# A nanobody against a putative Se/S carrier domain

A cysteine in a surface loop was the most distinctive residue of this site, which also took in a neighbouring strand and the face of a helix. The target was a bacterial putative Se/S carrier protein-like domain-containing protein, and the binder was a 121-residue nanobody. All structures and effects on binding were computed by a predictive model, not measured.

Target sequence: MDHLPLEKQERTLVFVLYSIHNVMKAEKVLRSQEVLFDTIPVPKEISADCGMAILVACDNRKRVRKMLENSGIDIKGIYLRTCGRYEKEND

Starting nanobody: QVQLVETGGGSVQAGDSLTLSCAASERIDSFNLIGWYRQVPGKEREPVAALLVSNGYTNYADSVEGRFTISRDNAKNTMYLRMSSLKPEDTAVYYCAAMGFDDGFDVYFYWGQGTQVTVSS

In silico complex, binder last:
């Protein structure tokens, strides 16, 4: 496991959820399936509130989206993080 | 039963600083997330600051970013909210909160009884 920590990778995905409750539930789901993730403050470019978001590697996009949806956790948005910039992905 | 007790509220002038304390009956590091909320009469309680216990990351409502700081002292089982450059719009009852899981997906919130902060212009 010689990978950089997710926050240091040049391209990652930020899953923004609707509440801290849902972030905590998402952590539990992802941990149960051994998906590598970090929980980070929601970037202010994305949201003005004090929420948290889920950071994952780009190659886990489909897996993570499906896992959260199957667990009843609605996703507010998915953002591609590239070199400190955020681009919202279309549904 | 977890008990949280806020202290440090009061009346101050715009531009002043104030630090709220929240003593917990259990270890702060036994929770998943700690935070501060506030409530203006007639409105819903809103989050002000959050601290993720596992890694220490913090976040703040945009309206208080750069002015408020959440922190903790695990040895004293106490969390804090340091508030600076206070504005009349910060007037509210402030609640500390600690959050963890019971079994399954249920998130349990523990709340203090609240402390009033009043900021006069």
């Amino acid at each position: 496991m010689d990978h950089l920590p997710l926050e240091k990778q040049e391209r990652t995905l930020v899953f923004v959820l609707y509440s801290i409750h849902n972030v905590m539930k998402a952590e539990k789901v992802l941990r149960s399936q051994e998906v590598l993730f970090d929980t980070i403050p929601v970037p202010k470019e994305i949201s003005a509130d004090c929420g948290m978001a889920i950071l994952v590697a780009c190659d886990n996009r489909k897996r993570v989206r499906k896992m959260l949806e199957n667990s009843g956790i609605d996703i507010k948005g998915i953002y591609l993080r590239t070199c400190g910039r955020y681009e919202k992905e279309n549904d | 039963q977890v008990q949280l007790v806020e202290t440090g509220g009061g009346s101050v002038q715009a531009g002043d600083s104030l630090t709220l304390s929240c003593a917990a009956s259990e270890r702060i590091d036994s929770f998943n997330l700690i935070g501060w909320y506030r409530q203006v009469p007639g409105k819903e309680r809103e989050p002000v600051a959050a601290l993720l216990v596992s890694n220490g990351y913090t976040n703040y409502a945009d309206s208080v970013e750069g002015r408020f700081t959440i922190s903790r002292d695990n040895a004293k089982n106490t969390m804090y909210l340091r508030m600076s450059s206070l504005k009349p719009e910060d007037t509210a009852v402030y609640y500390c909160a600690a959050m963890g899981f019971d079994d399954g997906f249920d998130v349990y919130f523990y709340w203090g009884q609240g402390t009033q902060v009043t900021v006069s212009s």

Residues are numbered sequentially along each chain, without an antibody numbering scheme. Each variant was made from the best design so far and compared with it.

## CDR3 at the helical lysine

The first substitution was G104E in the binder's CDR3, where the glycine backbone hydrogen-bonded to target K28. In the predictions, the variant behaved as a binder equivalent to the starting design, and it was not kept. The backbone bond persisted, but the glutamate formed no salt bridge, so placing an acid near this lysine apparently added little.

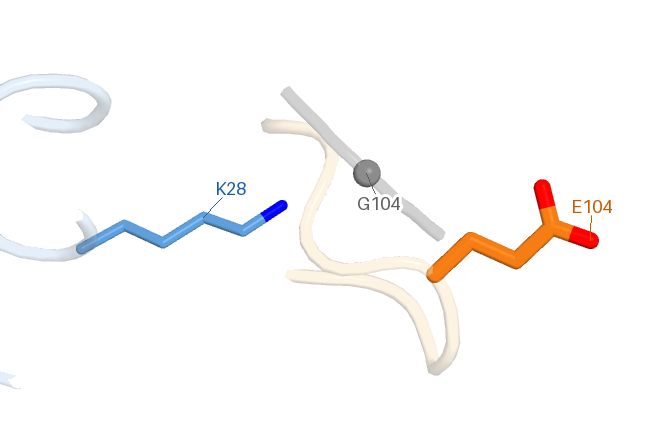
G104E beside target K28, with the old side chain gray, the new one orange and target residues blue. The close-ups each come from a single predicted structure, whose polar contacts are dashed; only those that persist from model to model count as bonds in the text.

## CDR2 along the strand and the cysteine loop

L52H replaced a binder leucine that rested against target T39. There was reason to expect much stronger binding, and the variant became the best design so far. The histidine kept the T39 contact while also lying against target E27 and hydrogen-bonding to it, and binder L33 gained contact with target M24. The imidazole ring probably suited this spot because it could both fill space and satisfy a carboxylate.

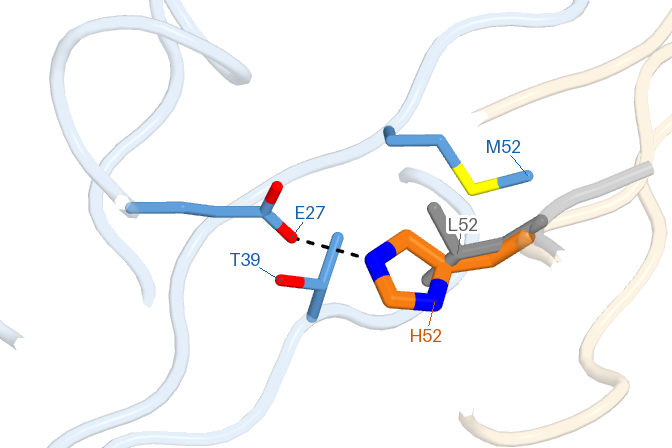
L52H with target E27, T39 and M52.

Y57D exchanged a binder tyrosine, whose ring lay over target I40 and P41, for a short acid. The predicted verdict was strongly detrimental. The variant could not be placed reliably on the target, so its contacts were unknown. Aspartate presumably could not cover the nonpolar patch, and its charge may have been unwelcome near target E7.

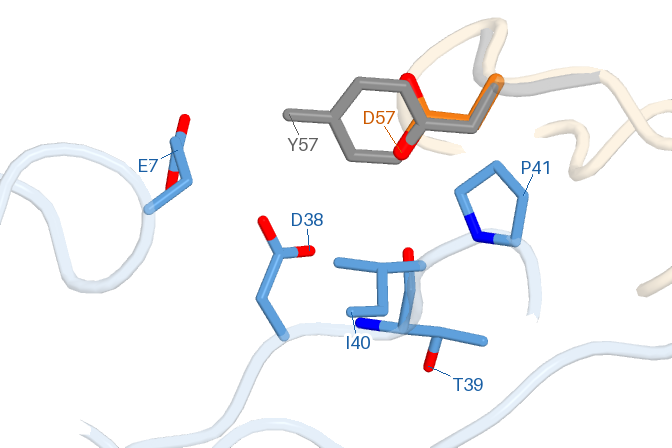
Y57D laid onto the earlier design's pose, with target E7, D38, T39, I40 and P41.

N59Y altered a binder asparagine that touched target P41 and C50 and hydrogen-bonded to K44 and the backbone of G51. This variant was predicted to associate far less readily than the best design so far. No dependable binding arrangement emerged. The large ring may have crowded the loop while giving up the amide's hydrogen bonds.

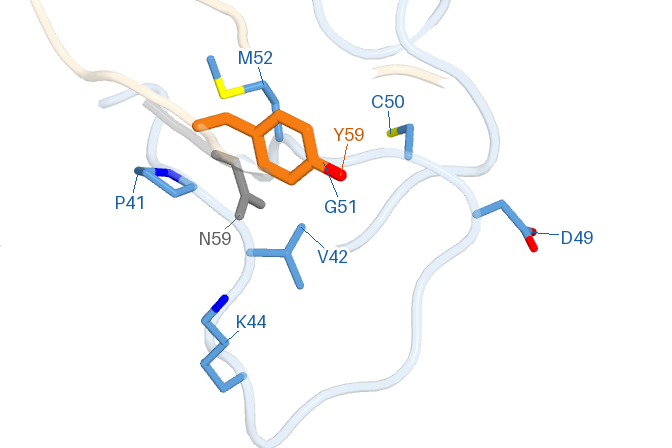
N59Y among target P41, V42, K44, D49, C50, G51 and M52.

H52S shortened the binder side chain that bonded to target E27 and lay against both E27 and T39. The modelled result was much poorer binding, and the histidine stayed. The position of the nanobody became uncertain. Serine can donate a hydrogen bond, but it was probably too short to span these two residues.

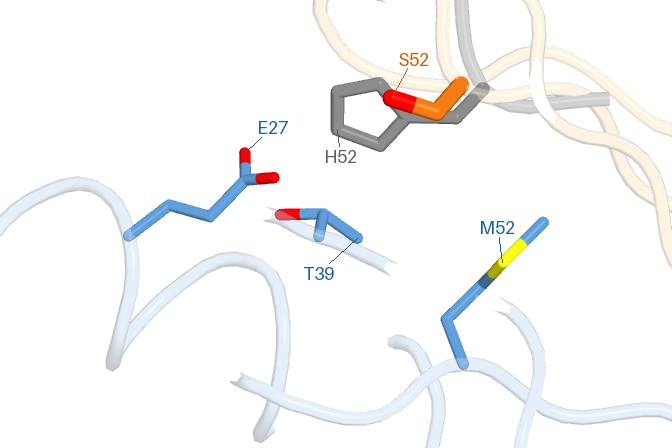
H52S near target E27, T39 and M52.

N55Y replaced a binder asparagine that hydrogen-bonded to target D38 and the backbone of T39. The variant behaved in the model as a severely compromised binder and was set aside. It had no trustworthy docked structure. A compact amide pairs well with the exposed backbone of a strand, and tyrosine probably could not reproduce that geometry.

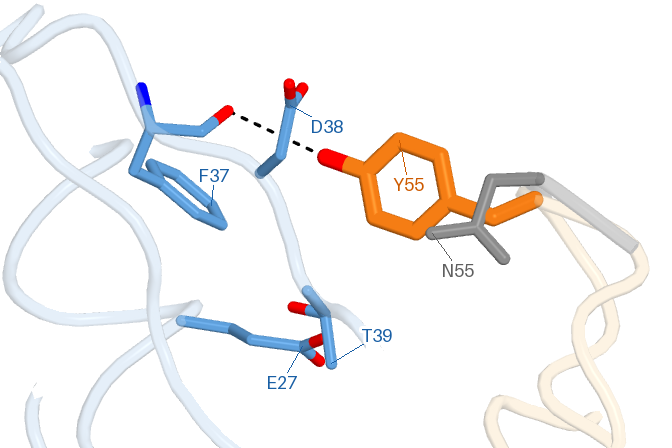
N55Y with target E27, F37, D38 and T39.

N59I put a branched hydrocarbon in place of the binder amide that touched target P41 and C50 and bonded to K44 and G51. Binding was expected to be weaker, so the asparagine remained. Isoleucine made broad contact with target I20, P41, C50, G51 and M52, and binder H52 reached M52 too. However, the amide's hydrogen bonds were gone, and target K44 also lost its bond to the backbone of binder Y60 and its salt bridge with binder D62. The extra packing apparently did not repay the loss of this polar network.

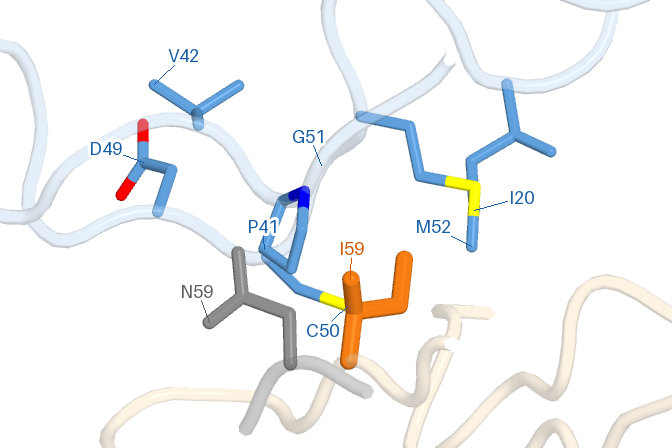
N59I among target I20, P41, V42, D49, C50, G51 and M52.

## Around the methionines and the helical glutamate

L33N, in the binder's CDR1, changed a leucine that sat against target M24 and M52. The substitution was computed to be highly detrimental and was dropped. The model found no convincing arrangement of the complex. Asparagine is close to leucine in size, which suggested that the trouble lay in setting a polar group against two methionines.

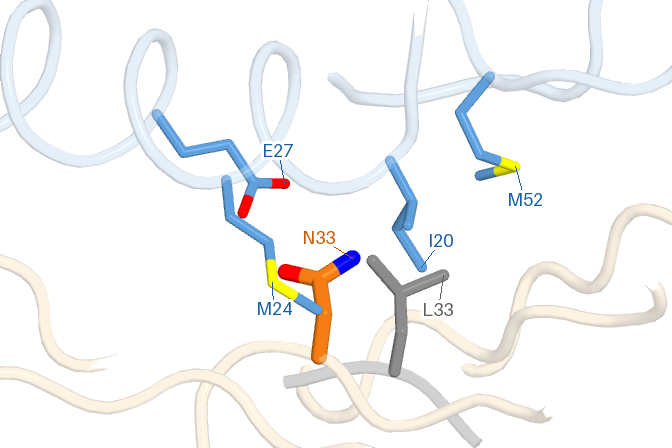
L33N with target I20, M24, E27 and M52.

H52K introduced a positive charge where the binder histidine touched target T39 and both touched and bonded to E27. The variant was predicted to associate much less readily, and it was not adopted. Lysine did form a salt bridge with E27 and kept the T39 contact, but it no longer lay closely against the glutamate. Taken with leucine and serine, this suggested that the position needed the ring's shape together with its hydrogen bond, and that opposite charge was not enough.

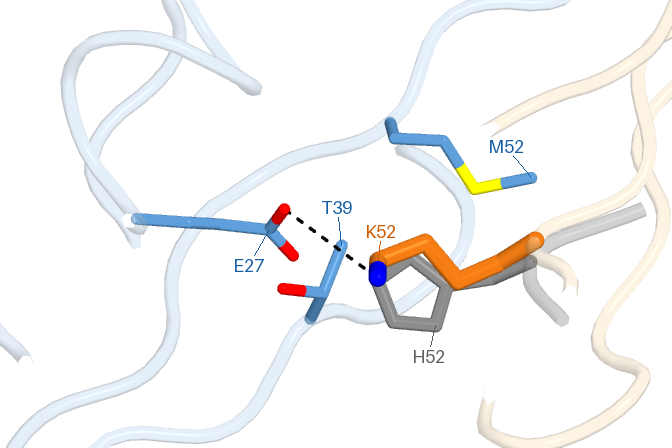
H52K beside target E27, T39 and M52.

## CDR2 between the strand edge and the cysteine

Y57N placed a neutral amide where the binder tyrosine covered target I40 and P41. The variant was modelled as binding far more poorly than the best design so far. As with aspartate, no reliable complex was obtained. Since asparagine carries no charge, loss of the aromatic surface was the simplest explanation for both results.

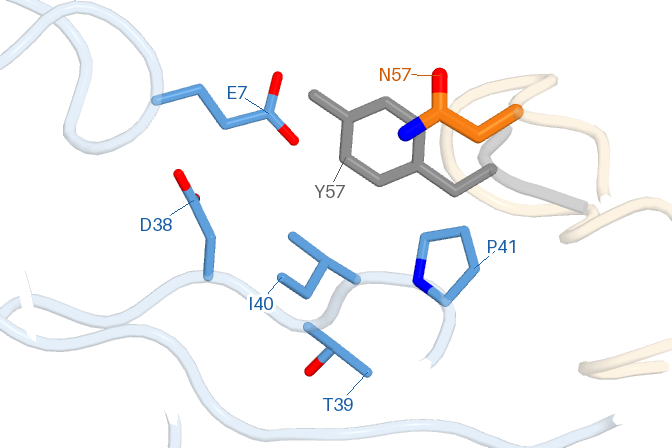
Y57N with target E7, D38, T39, I40 and P41.

A50I enlarged a binder alanine that only grazed target I20, C50 and M52. In the predictions it behaved as a greatly improved binder, and it was carried forward alongside H52. The isoleucine settled against target C50, G51 and M52. It probably filled a nonpolar gap that the methyl group had left open and, unlike isoleucine at position 59, it displaced no hydrogen-bonding side chain.

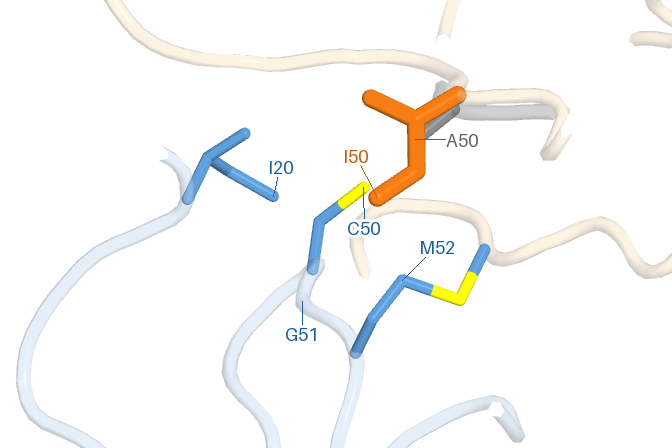
A50I with target I20, C50, G51 and M52.

N55S put a smaller polar group in place of the binder amide bonded to target D38 and the T39 backbone. There was reason to expect far weaker binding, and the asparagine was retained. The model could not settle on how this variant bound. With both a larger and a smaller replacement faring badly, the amide's particular reach and bonding pattern seemed to matter.

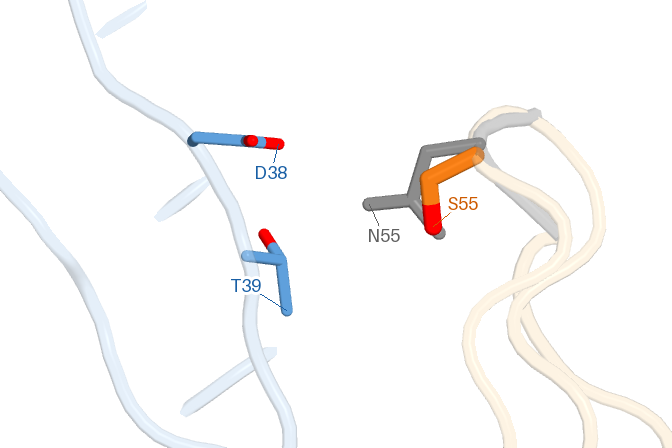
N55S laid onto the earlier design's pose, with target D38 and T39.

## CDR3 and CDR1 on the helix face

F109I removed an aromatic ring in the binder's CDR3 that leaned on target H21. The computed verdict was inconsequential, and the phenylalanine stayed. Isoleucine also touched H21, suggesting that this contact did not require a ring.

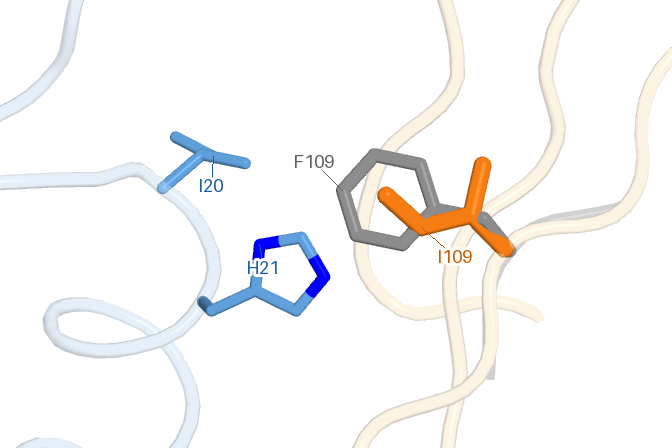
F109I beside target I20 and H21.

F109Y added a hydroxyl to the same binder ring next to target H21. The variant was predicted to associate far less readily and was discarded. The tyrosine made only glancing contact with H21. Its hydroxyl may have been hard to accommodate, but the contacts did not explain so large an effect.

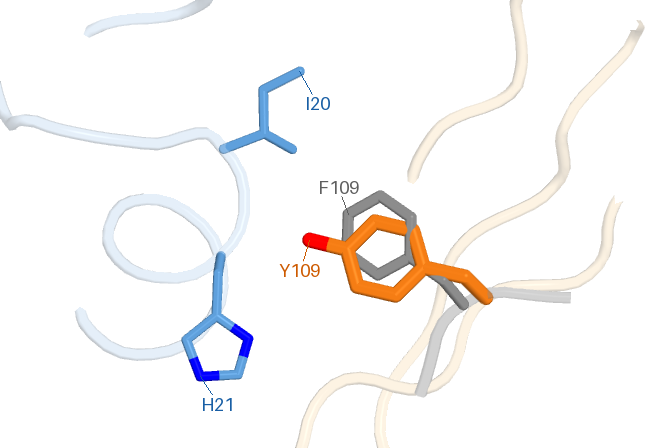
F109Y beside target I20 and H21.

L33F put an aromatic ring in place of the binder leucine lying against target M24 and M52. The model indicated better binding, and this became the best design so far. Phenylalanine kept both methionine contacts and extended to target I20 and V23. In keeping with the asparagine result, this looked like a hydrophobic hollow with room for more than leucine.

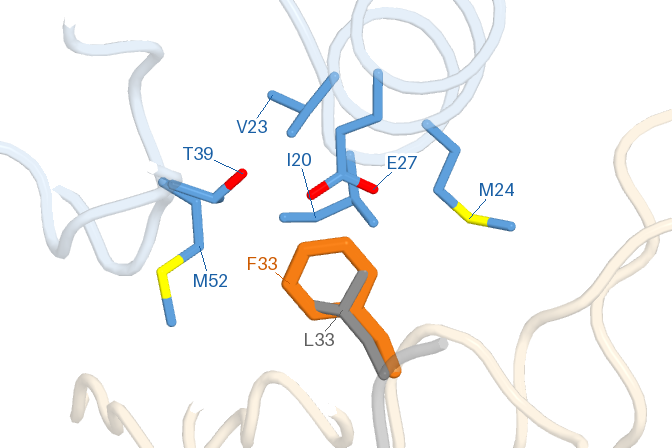
L33F among target I20, V23, M24, E27, T39 and M52.

F109R introduced a long, charged side chain where the binder phenylalanine now touched target I20 and H21. In the predictions, the variant behaved much like the best design so far, and it was not kept. Arginine made no lasting contact with the target, while binder Y57 gained contact with target T39 and binder E65 formed a salt bridge with target K44. Either the ring had contributed little or those gains offset its loss. Simple loss of contact with H21 was therefore unlikely to explain the tyrosine result.

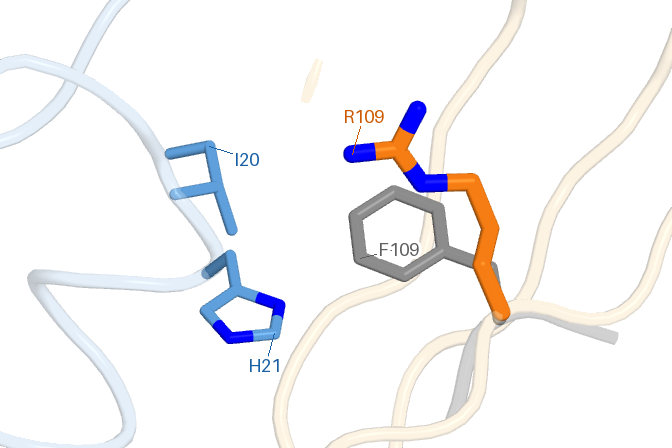
F109R beside target I20 and H21.

## The assembled interface

The best design overall carried L33F, A50I and L52H. It was predicted to bind far better than the starting nanobody, and its interface was modelled with confidence.

Final nanobody: QVQLVETGGGSVQAGDSLTLSCAASERIDSFNFIGWYRQVPGKEREPVAILHVSNGYTNYADSVEGRFTISRDNAKNTMYLRMSSLKPEDTAVYYCAAMGFDDGFDVYFYWGQGTQVTVSS

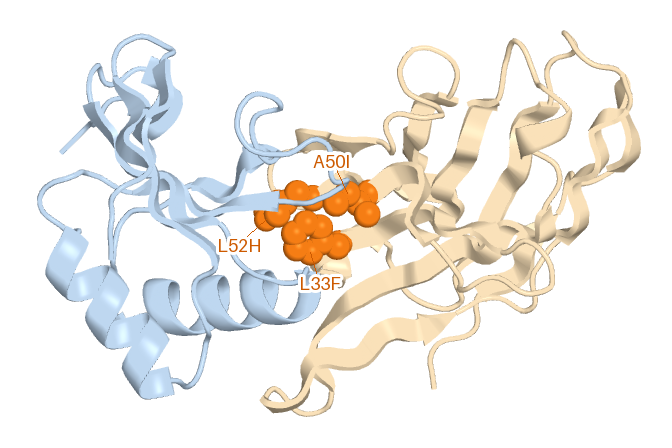
The whole final complex, with the target pale blue, the binder pale orange and side chains that differ from the start as orange spheres.

The predictions favored a well-filled hydrophobic centre. Binder position 33 did best with a large nonpolar ring against target I20, V23, M24 and M52, and position 50 with a branched hydrocarbon against I20, C50 and M52. Around that centre they favored specific side chains in CDR2: histidine at 52 for target E27 and T39, asparagine at 55 for the T39 backbone, tyrosine at 57 over I40 and P41, and asparagine at 59 for the cysteine loop.

Binder N32, M99, F101 and V107 also lay along the target helix, but were never varied. Position 104 tolerated glutamate, and position 109 tolerated isoleucine or arginine, though not tyrosine. The predictions argued against a polar group at 33, small polar residues at 57, and resizing the amide at 55. They also disfavored trading the histidine at 52 for a simple charge or a small hydroxyl, or the hydrogen bonds at 59 for bulk.